Computational notebook: minibinder mutants against a TonB C-terminal domain

The target was a TonB C-terminal domain-containing protein from Devosia, and the binder was a 94-residue helical minibinder.

Target sequence: MTRLAPLTALAIVALLSPGAEAQEVSQVELEAFVEQVKSCWTIAPADIGSGRSVKLRVALALDGAVTDASVIDPDKSEAAQRLATGAIRAVERCAPYSFSAESYDVWKTLEVDLQP

Starting binder sequence: RIRRIRRRLRSLNRRDFLENRNLNQFELSKYVYYWVESRRGGGRRRAQRRALRRFRRRLSPEQQEEFEEFQDLLEEAYEELGEDFDEFYLELDD

Structure prediction before any mutation:
């Protein structure tokens, strides 16, 4: 395999290691995370009907506190930036998040796609 | 005038207000979206009115008065701001 040594599982959902993923964050935990973020997410009326989504990278401490939150591949449009700004604020406001400590190496950095 | 409306709406949009009505910011945002769409006569008018009634039904009579004030203030802001309403609404969360 030629060129992709730097394709790390952290930047891309671990496409190569399904066995290591057996101890990953459960779908239920991910859904709970998304719902908790949404509970703090104020969204402009125009943006709810737009069909846009926001992809975020969120860094968490072991206690579930947010240590960093940023937008992945940000869209330059004003509407997309508005939606993303609100999503980052929501992630920070609704912290801390709850996950099993045993999978911390996975959820210490999350990449999530948030849809209004 | 709009500054007074903003201040009062922020007071009513506080976490305690939402939690006491079994609402969160996402649900409130969806309520406001449905409300705006119902004012514009969109194709989802019936579903929008149904969603609005569902939010109201969870409220005590006292809570309904505060929520009606919230709606009246939103209506005033919407009429005054037009296209700027979306940014105004987002600023309430600050």
């Amino acid at each position: 395999m030629t060129r992709l040594a730097p394709l790390t599982a952290l930047a891309i959902v671990a496409l190569l290691s399904p066995g290591a993923e057996a101890q990953e964050v459960s779908q239920v935990e991910l859904e709970a995370f998304v719902e908790q973020v949404k509970s703090c997410w104020t969204i402009a009326p125009a943006d709810i009907g737009s069909g846009r989504s926001v992809k975020l990278r969120v860094a968490l401490a072991l206690d579930g506190a947010v240590t960093d939150a940023s937008v992945i591949d940000p869209d330059k449009s004003e509407a997309a930036q508005r939606l993303a700004t609100g999503a980052i604020r929501a992630v920070e406001r609704c912290a801390p998040y709850s996950f099993s400590a045993e999978s911390y190496d996975v959820w210490k950095t999350l990449e999530v796609d948030l849809q209004p | 005038r709009i500054r007074r409306i903003r201040r009062r709406l922020r007071s009513l949009n506080r976490r305690d207000f939402l939690e006491n009505r079994n609402l969160n910011q996402f649900e409130l945002s969806k309520y406001v979206y449905y409300w705006v769409e119902s004012r514009r006569g969109g194709g989802r008018r019936r579903a929008q009115r149904r969603a609005l009634r569902r939010f109201r039904r969870r409220l005590s009579p006292e809570q309904q008065e505060e929520f009606e004030e919230f709606q009246d203030l939103l209506e005033e802001a919407y009429e005054e701001l037009g296209e700027d309403f979306d940014e105004f609404y987002l600023e309430l969360d600050d």

All structures here were computed, and changes in binding were judged by a prediction model's confidence in the interface, never by a laboratory measurement.

The site on the target ran from Lys38 through the loop Trp41–Ala44 to Gly49, with Arg89, Arg93 and Pro116 alongside. It offered exposed backbone, greasy surface at Ile43, Pro45 and Ile48, and positive charge at the two arginines. The starting binder met it with helix 2 (Gln25 to Val36) and helix 5 (Phe85 to Asp93), plus Asn24 and Asp94 in flanking loops. Each mutant below was built on the template, meaning the best design up to that point.

Mutant 1. Arg21→Gly/Gln25→His/Phe26→Tyr. Arg21, in a loop, had no steady contact with the target. Gln25, early in helix 2, shared a backbone hydrogen bond with the target's Ser39, lay against Cys40 and hydrogen-bonded to Thr42. Its neighbor Phe26 sat against Lys38, Ile43 and Pro116. The mutant was more likely to bind, by the model, and became the template. His25 kept the older bonds and added contacts with Ser39, Trp41 and Arg93, including a hydrogen bond to Arg93, while Tyr26 touched what Phe26 had. The broader reach of His25 may explain the gain, though the three mutations were not separated.

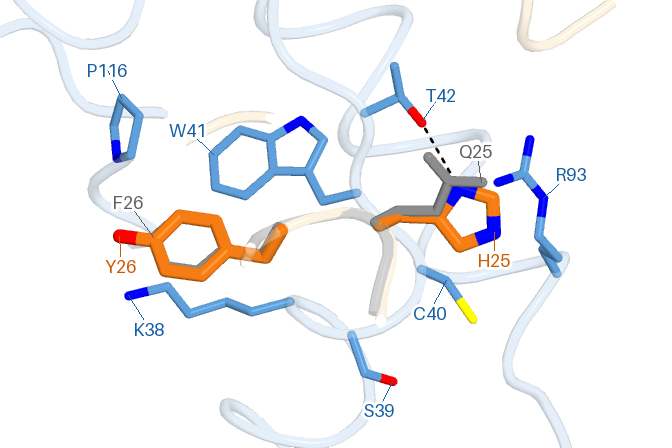
Close-up of Gln25→His and Phe26→Tyr, with old side chains gray, new ones orange, and target residues Lys38, Ser39, Cys40, Trp41, Thr42, Arg93 and Pro116 blue. Each close-up shows one of several predicted models, with close polar atoms joined by dashes; only those that persist from model to model count as bonds in the text.

Mutant 2. Asp86→Gly/Leu90→Ala/Asp94→Pro. On helix 5, Asp86 lay against the target's Ala44 and Ala46 and hydrogen-bonded to the backbone of Ala46, while Leu90 covered Thr42, Ile43, Ala44 and Arg82. Asp94, in the loop beyond, formed a salt bridge with Arg89. The mutant was predicted to bind far more weakly, and the template stood. Gly86 and Pro94 were left with only marginal contacts, and Ala90 reached Ala44 alone. Lost greasy surface, hydrogen bonding and charge pairing could each have contributed; this trio could not say which mattered most.

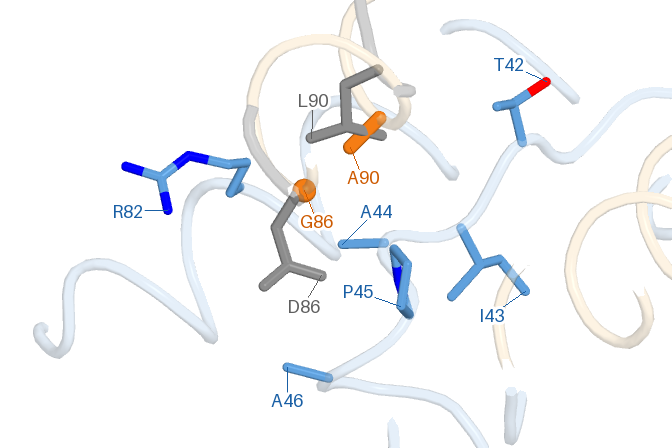
Close-up of Leu90→Ala and Asp86→Gly with target residues Thr42, Ile43, Ala44, Pro45, Ala46 and Arg82.

Mutant 3. Val32→Thr/Glu87→Asp/Asp93→Glu. Val32 on helix 2 and Glu87 on helix 5 were at the fringe, near the target's Pro45 and Arg82 respectively. Asp93, at the end of helix 5, hydrogen-bonded to Thr42, paired with Arg93 and made a backbone hydrogen bond to Arg89. The mutant scored far below the template, which was kept. Glu93 lost the backbone bond, yet it still bonded to Thr42 and formed salt bridges with both arginines, and the other two contacts hardly changed. The contacts do not clearly account for so large a drop.

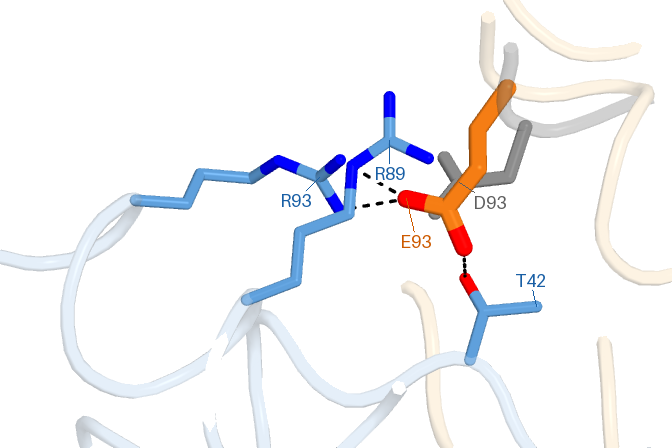
Close-up of Asp93→Glu with target residues Thr42, Arg89 and Arg93.

Mutant 4. Asp86→Pro. This single mutation again replaced the helix 5 aspartate that touched the target's Ala44 and Ala46 and hydrogen-bonded to the backbone of Ala46. It was predicted to impair binding severely, so the template was unchanged. Pro86 lay against Arg82 instead, as did the binder's Glu87. Proline's side chain cannot form the lost hydrogen bond, and proline fits poorly within a helix; either could underlie the result.

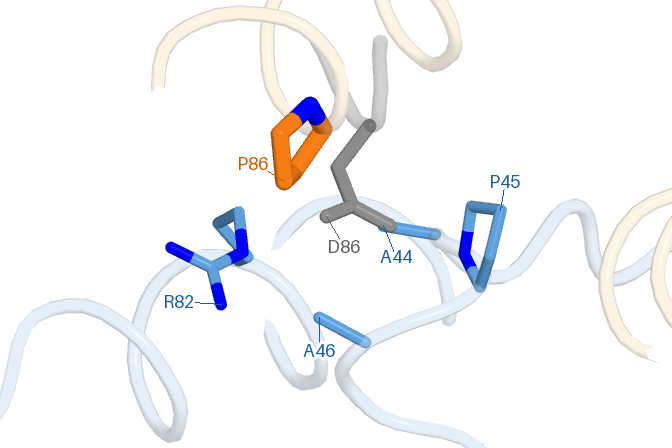
Close-up of Asp86→Pro with target residues Ala44, Pro45, Ala46 and Arg82.

Mutant 5. Asp86→Gly. Here the glycine from mutant 2 appeared alone, replacing the same aspartate and its contacts with the target's Ala44 and Ala46. By the model, the mutant was far less likely to bind, and the template remained in place. Gly86 only grazed Ala44 and Pro45. Having no side chain, it could not replace the hydrogen bond to Ala46, probably a major part of the loss. This change alone was therefore enough to produce a large predicted drop.

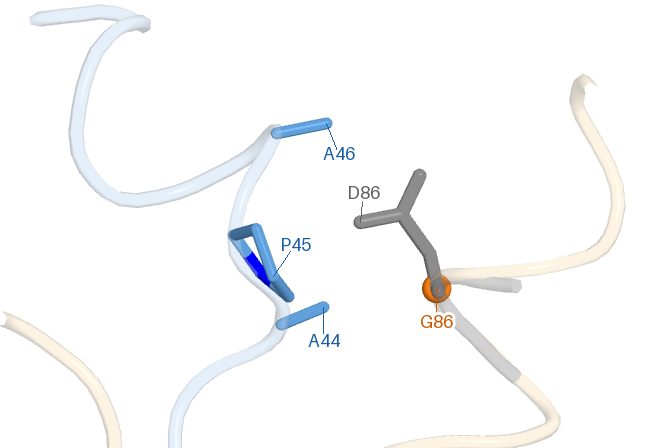
Close-up of Asp86→Gly with target residues Ala44, Pro45 and Ala46.

Mutant 6. Asn24→Gln/His25→Met/Asp94→Tyr. Asn24, in the loop before helix 2, lay against the target's Ser39; His25 hydrogen-bonded to Thr42 and Arg93; Asp94 held its salt bridge with Arg89. Predicted binding was much weaker, and the template was retained. Gln24 gained a hydrogen bond to Glu35, and Met25 kept the backbone bond to Ser39 but lost both side-chain hydrogen bonds. Tyr94 rested on Arg89 without pairing its charge. Losing polar and charged partners plausibly outweighed the new contacts.

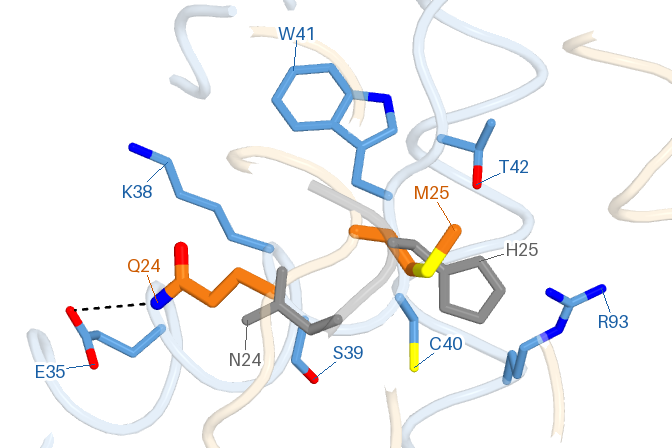
Close-up of His25→Met and Asn24→Gln with target residues Glu35, Lys38, Ser39, Cys40, Trp41, Thr42 and Arg93.

Mutant 7. His25→Gly/Tyr33→Phe/Asp94→Glu. His25 had its network from Ser39 to Arg93 on the target, Tyr33 in mid-helix 2 covered Pro45, Ile48 and Gly49, and Asp94 paired with Arg89. The mutant scored far below the template, which carried on. Gly25 retained only the backbone bond to Ser39, Phe33 lost Gly49, and Glu94 preserved the salt bridge. The stripped side chain at 25 was the most visible loss, though the trio leaves its share uncertain.

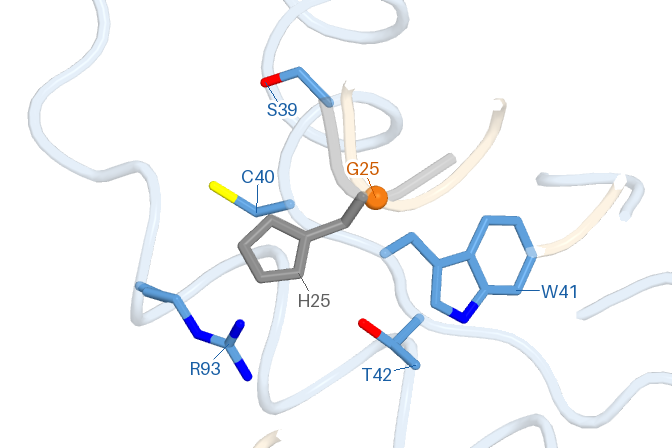
Close-up of His25→Gly with target residues Ser39, Cys40, Trp41, Thr42 and Arg93.

Mutant 8. Asn24→Gln/Tyr26→Trp/Tyr33→Phe. Asn24 touched the target's Ser39, Tyr26 lay against Lys38, Ile43 and Pro116, and Tyr33 covered Pro45, Ile48 and Gly49. Binding was predicted to be greatly impaired, leaving the template as it was. Gln24 and Phe33 kept their neighbors, but Trp26 held only Lys38, with a new backbone hydrogen bond to Trp41. The larger ring may have been too bulky for the place Tyr26 occupied.

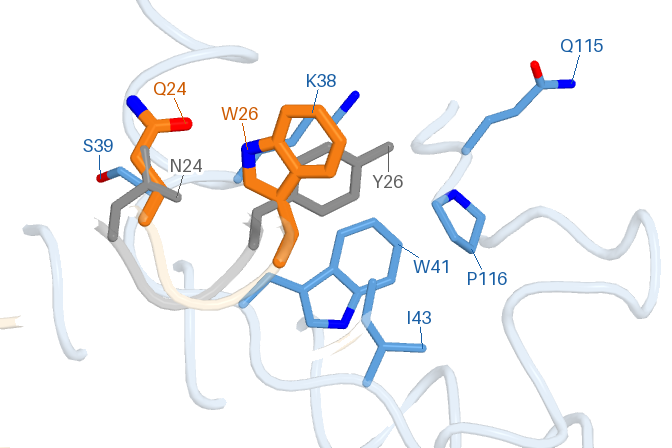
Close-up of Tyr26→Trp and Asn24→Gln with target residues Lys38, Ser39, Trp41, Ile43, Gln115 and Pro116.

Mutant 9. His25→Gln/Ser29→Gln/Lys30→Tyr. Besides the His25 network, this altered two more helix 2 residues: Ser29, which hydrogen-bonded to the backbone of the target's Ile43, and Lys30, which lay along Ile48. The mutant was much less likely to bind, by the model, so the template was not replaced. Gln25 kept only a hydrogen bond to Thr42. Gln29 bonded to the backbone of both Trp41 and Ile43, and Tyr30 gained Pro116. Longer side chains made new contacts, but perhaps at the cost of the backbone bond at Ser39.

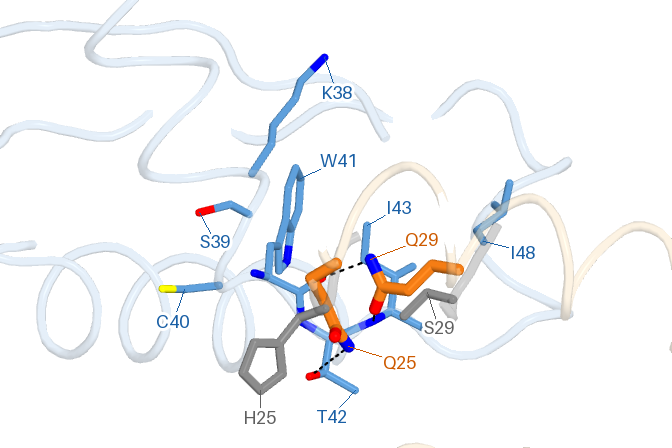
Close-up of His25→Gln and Ser29→Gln with target residues Lys38, Ser39, Cys40, Trp41, Thr42, Ile43 and Ile48.

Mutant 10. Ser29→Asn/Asp86→Asn/Tyr89→Leu. Ser29 and Asp86 supplied hydrogen bonds to the target's backbone at Ile43 and Ala46, while Tyr89 on helix 5 lay against Thr42, Ile43 and Pro45. The mutant was predicted to bind far more weakly, and the template held. The model could not place any of the three new residues reliably, so their contacts cannot be read, nor the loss assigned to one of them.

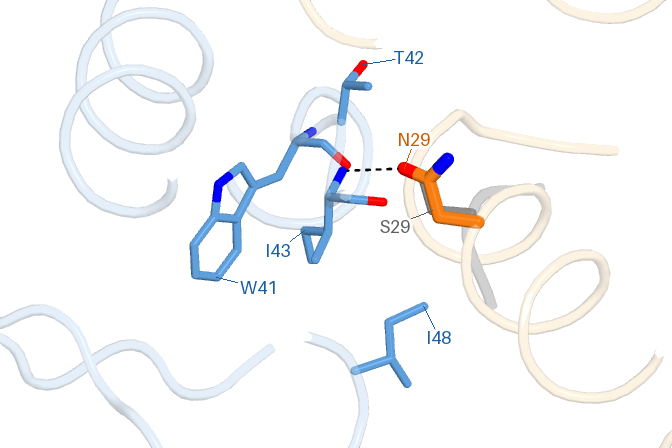
Close-up of Ser29→Asn with target residues Trp41, Thr42, Ile43 and Ile48.

Mutant 11. Asn22→Ala/Arg44→Gly/Glu83→Asp. All three residues were in binder loops, and none had a steady contact with the target. The mutant scored above the template and replaced it. The new residues made no steady contact either, so the interface offers no explanation for the gain.

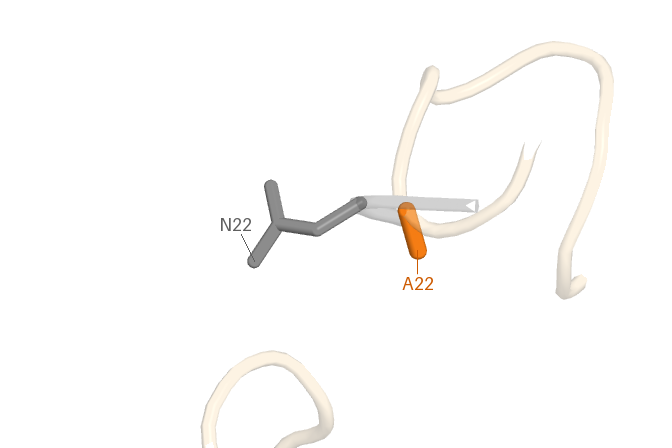
Close-up of Asn22→Ala, where no target residue lies close enough to be drawn.

Mutant 12. Val36→Ala. Val36, late in helix 2, lay against the target's Pro45. The mutation was predicted to impair binding, and the template stayed. Ala36 had no steady contact; Val32 moved onto Pro45, but Tyr89 lost Ile43. The smaller side chain probably left too little greasy surface against the proline.

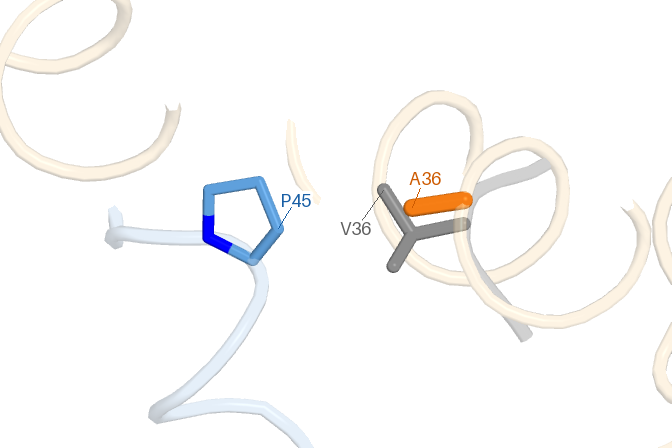
Close-up of Val36→Ala with target residue Pro45.

Mutant 13. Tyr89→Trp. Tyr89 sat on helix 5 against the target's Thr42, Ile43 and Pro45. The mutant was predicted to bind more tightly and became the new template. Trp89 still covered Thr42 and Pro45 and now hydrogen-bonded to the backbone of Ile43, while Asp86 also reached Pro45. A wide aromatic surface combined with a polar N–H suits this mixed patch, a likely reason for the gain.

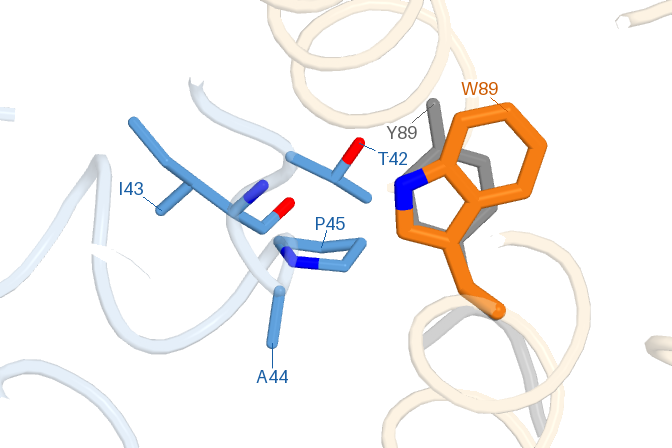
Close-up of Tyr89→Trp with target residues Thr42, Ile43, Ala44 and Pro45.

Mutant 14. Glu87→Asp. In this template Glu87, on helix 5, had no steady contact with the target. The mutant scored level with the template, which was kept. Asp87 formed a salt bridge with Arg82, but the added pairing brought no predicted benefit, perhaps because it lay at the interface's edge.

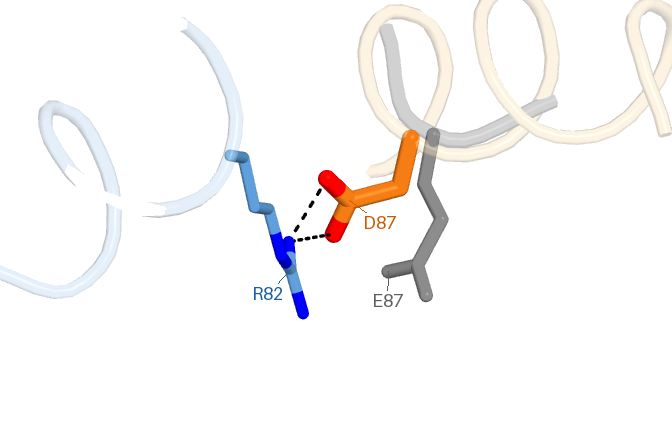
Close-up of Glu87→Asp with target residue Arg82.

Mutant 15. Tyr33→Lys. Tyr33 covered the target's Pro45, Ile48 and Gly49 from helix 2. Predicted binding was essentially unchanged, and the template was kept. Lys33 still lay against Pro45 and Ile48 and hydrogen-bonded to the backbone of Ile48. Its long carbon chain and polar end may have compensated for the lost ring.

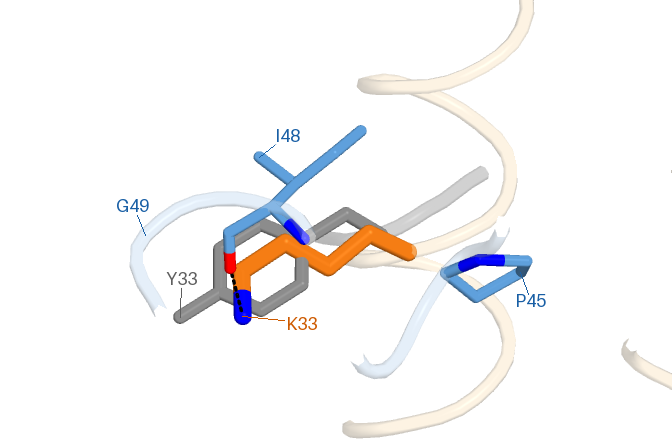
Close-up of Tyr33→Lys with target residues Pro45, Ile48 and Gly49.

Mutant 16. Tyr26→Phe. This restored the starting residue at a helix 2 position touching the target's Lys38, Ile43 and Pro116. The model saw no real difference, and the template remained. Phe26 kept all three contacts, suggesting that the aromatic ring mattered more here than the hydroxyl.

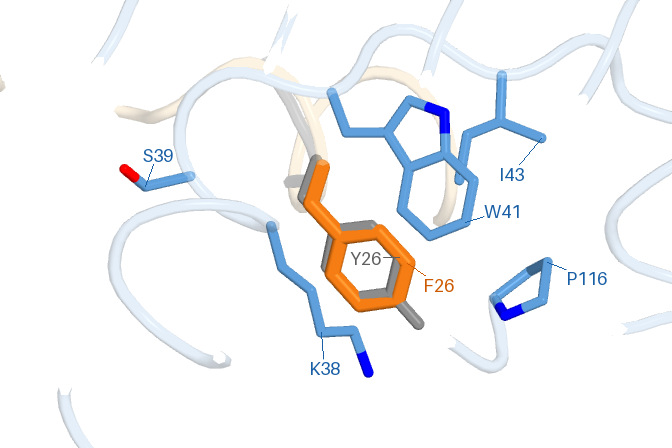
Close-up of Tyr26→Phe with target residues Lys38, Ser39, Trp41, Ile43 and Pro116.

The best design was therefore mutant 13, carrying the mutations of mutants 1, 11 and 13. It scored far above the starting binder.

Final binder sequence: RIRRIRRRLRSLNRRDFLENGALNHYELSKYVYYWVESRRGGGGRRAQRRALRRFRRRLSPEQQEEFEEFQDLLEEAYEELGDDFDEFWLELDD

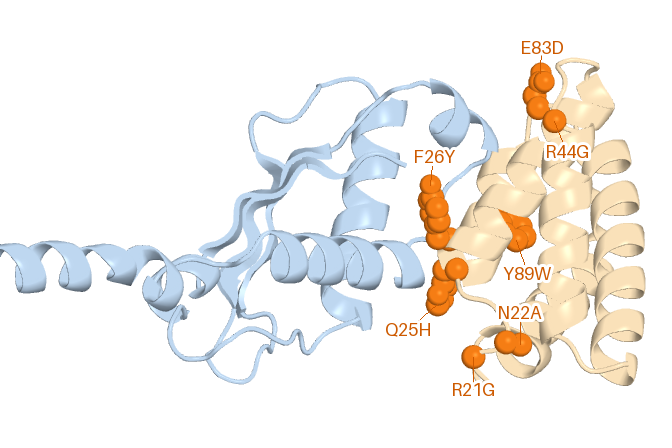
The whole final complex, with the target pale blue, the binder pale orange, and side chains that differ from the start shown as orange spheres.

What this target wants from a binder, as the predictions favor it, is two helices joining greasy contact to well-placed polar groups. The clearest demand was for Asp86, beside the target's Ala44–Ala46: glycine and proline each scored far lower as single mutations. Position 89 favored a broad aromatic that can also hydrogen-bond, with Trp above Tyr. Position 36 favored valine's bulk over alanine against Pro45. Position 26 accepted Tyr or Phe equally, and position 33 Tyr or Lys; Trp26 and Phe33 appeared only in combinations that scored far lower.

Other lessons are less certain because mutations came together. His25 arrived with a gain, while Met, Gly and Gln there all accompanied large losses, so a side chain able to hydrogen-bond near Thr42 and Arg93 looks sensible, though Gln25 shows that this alone may not suffice. Small, polar Ser29 and greasy Leu90 are prudent to keep. Acids at 93 and 94 suit the target's Arg89 and Arg93, yet replacing Asp with Glu preserved salt bridges in mutants that still scored far lower. The main things to avoid are losing the polar group at 86, trimming greasy contacts at Pro45, and assuming that an extra contact means tighter predicted binding.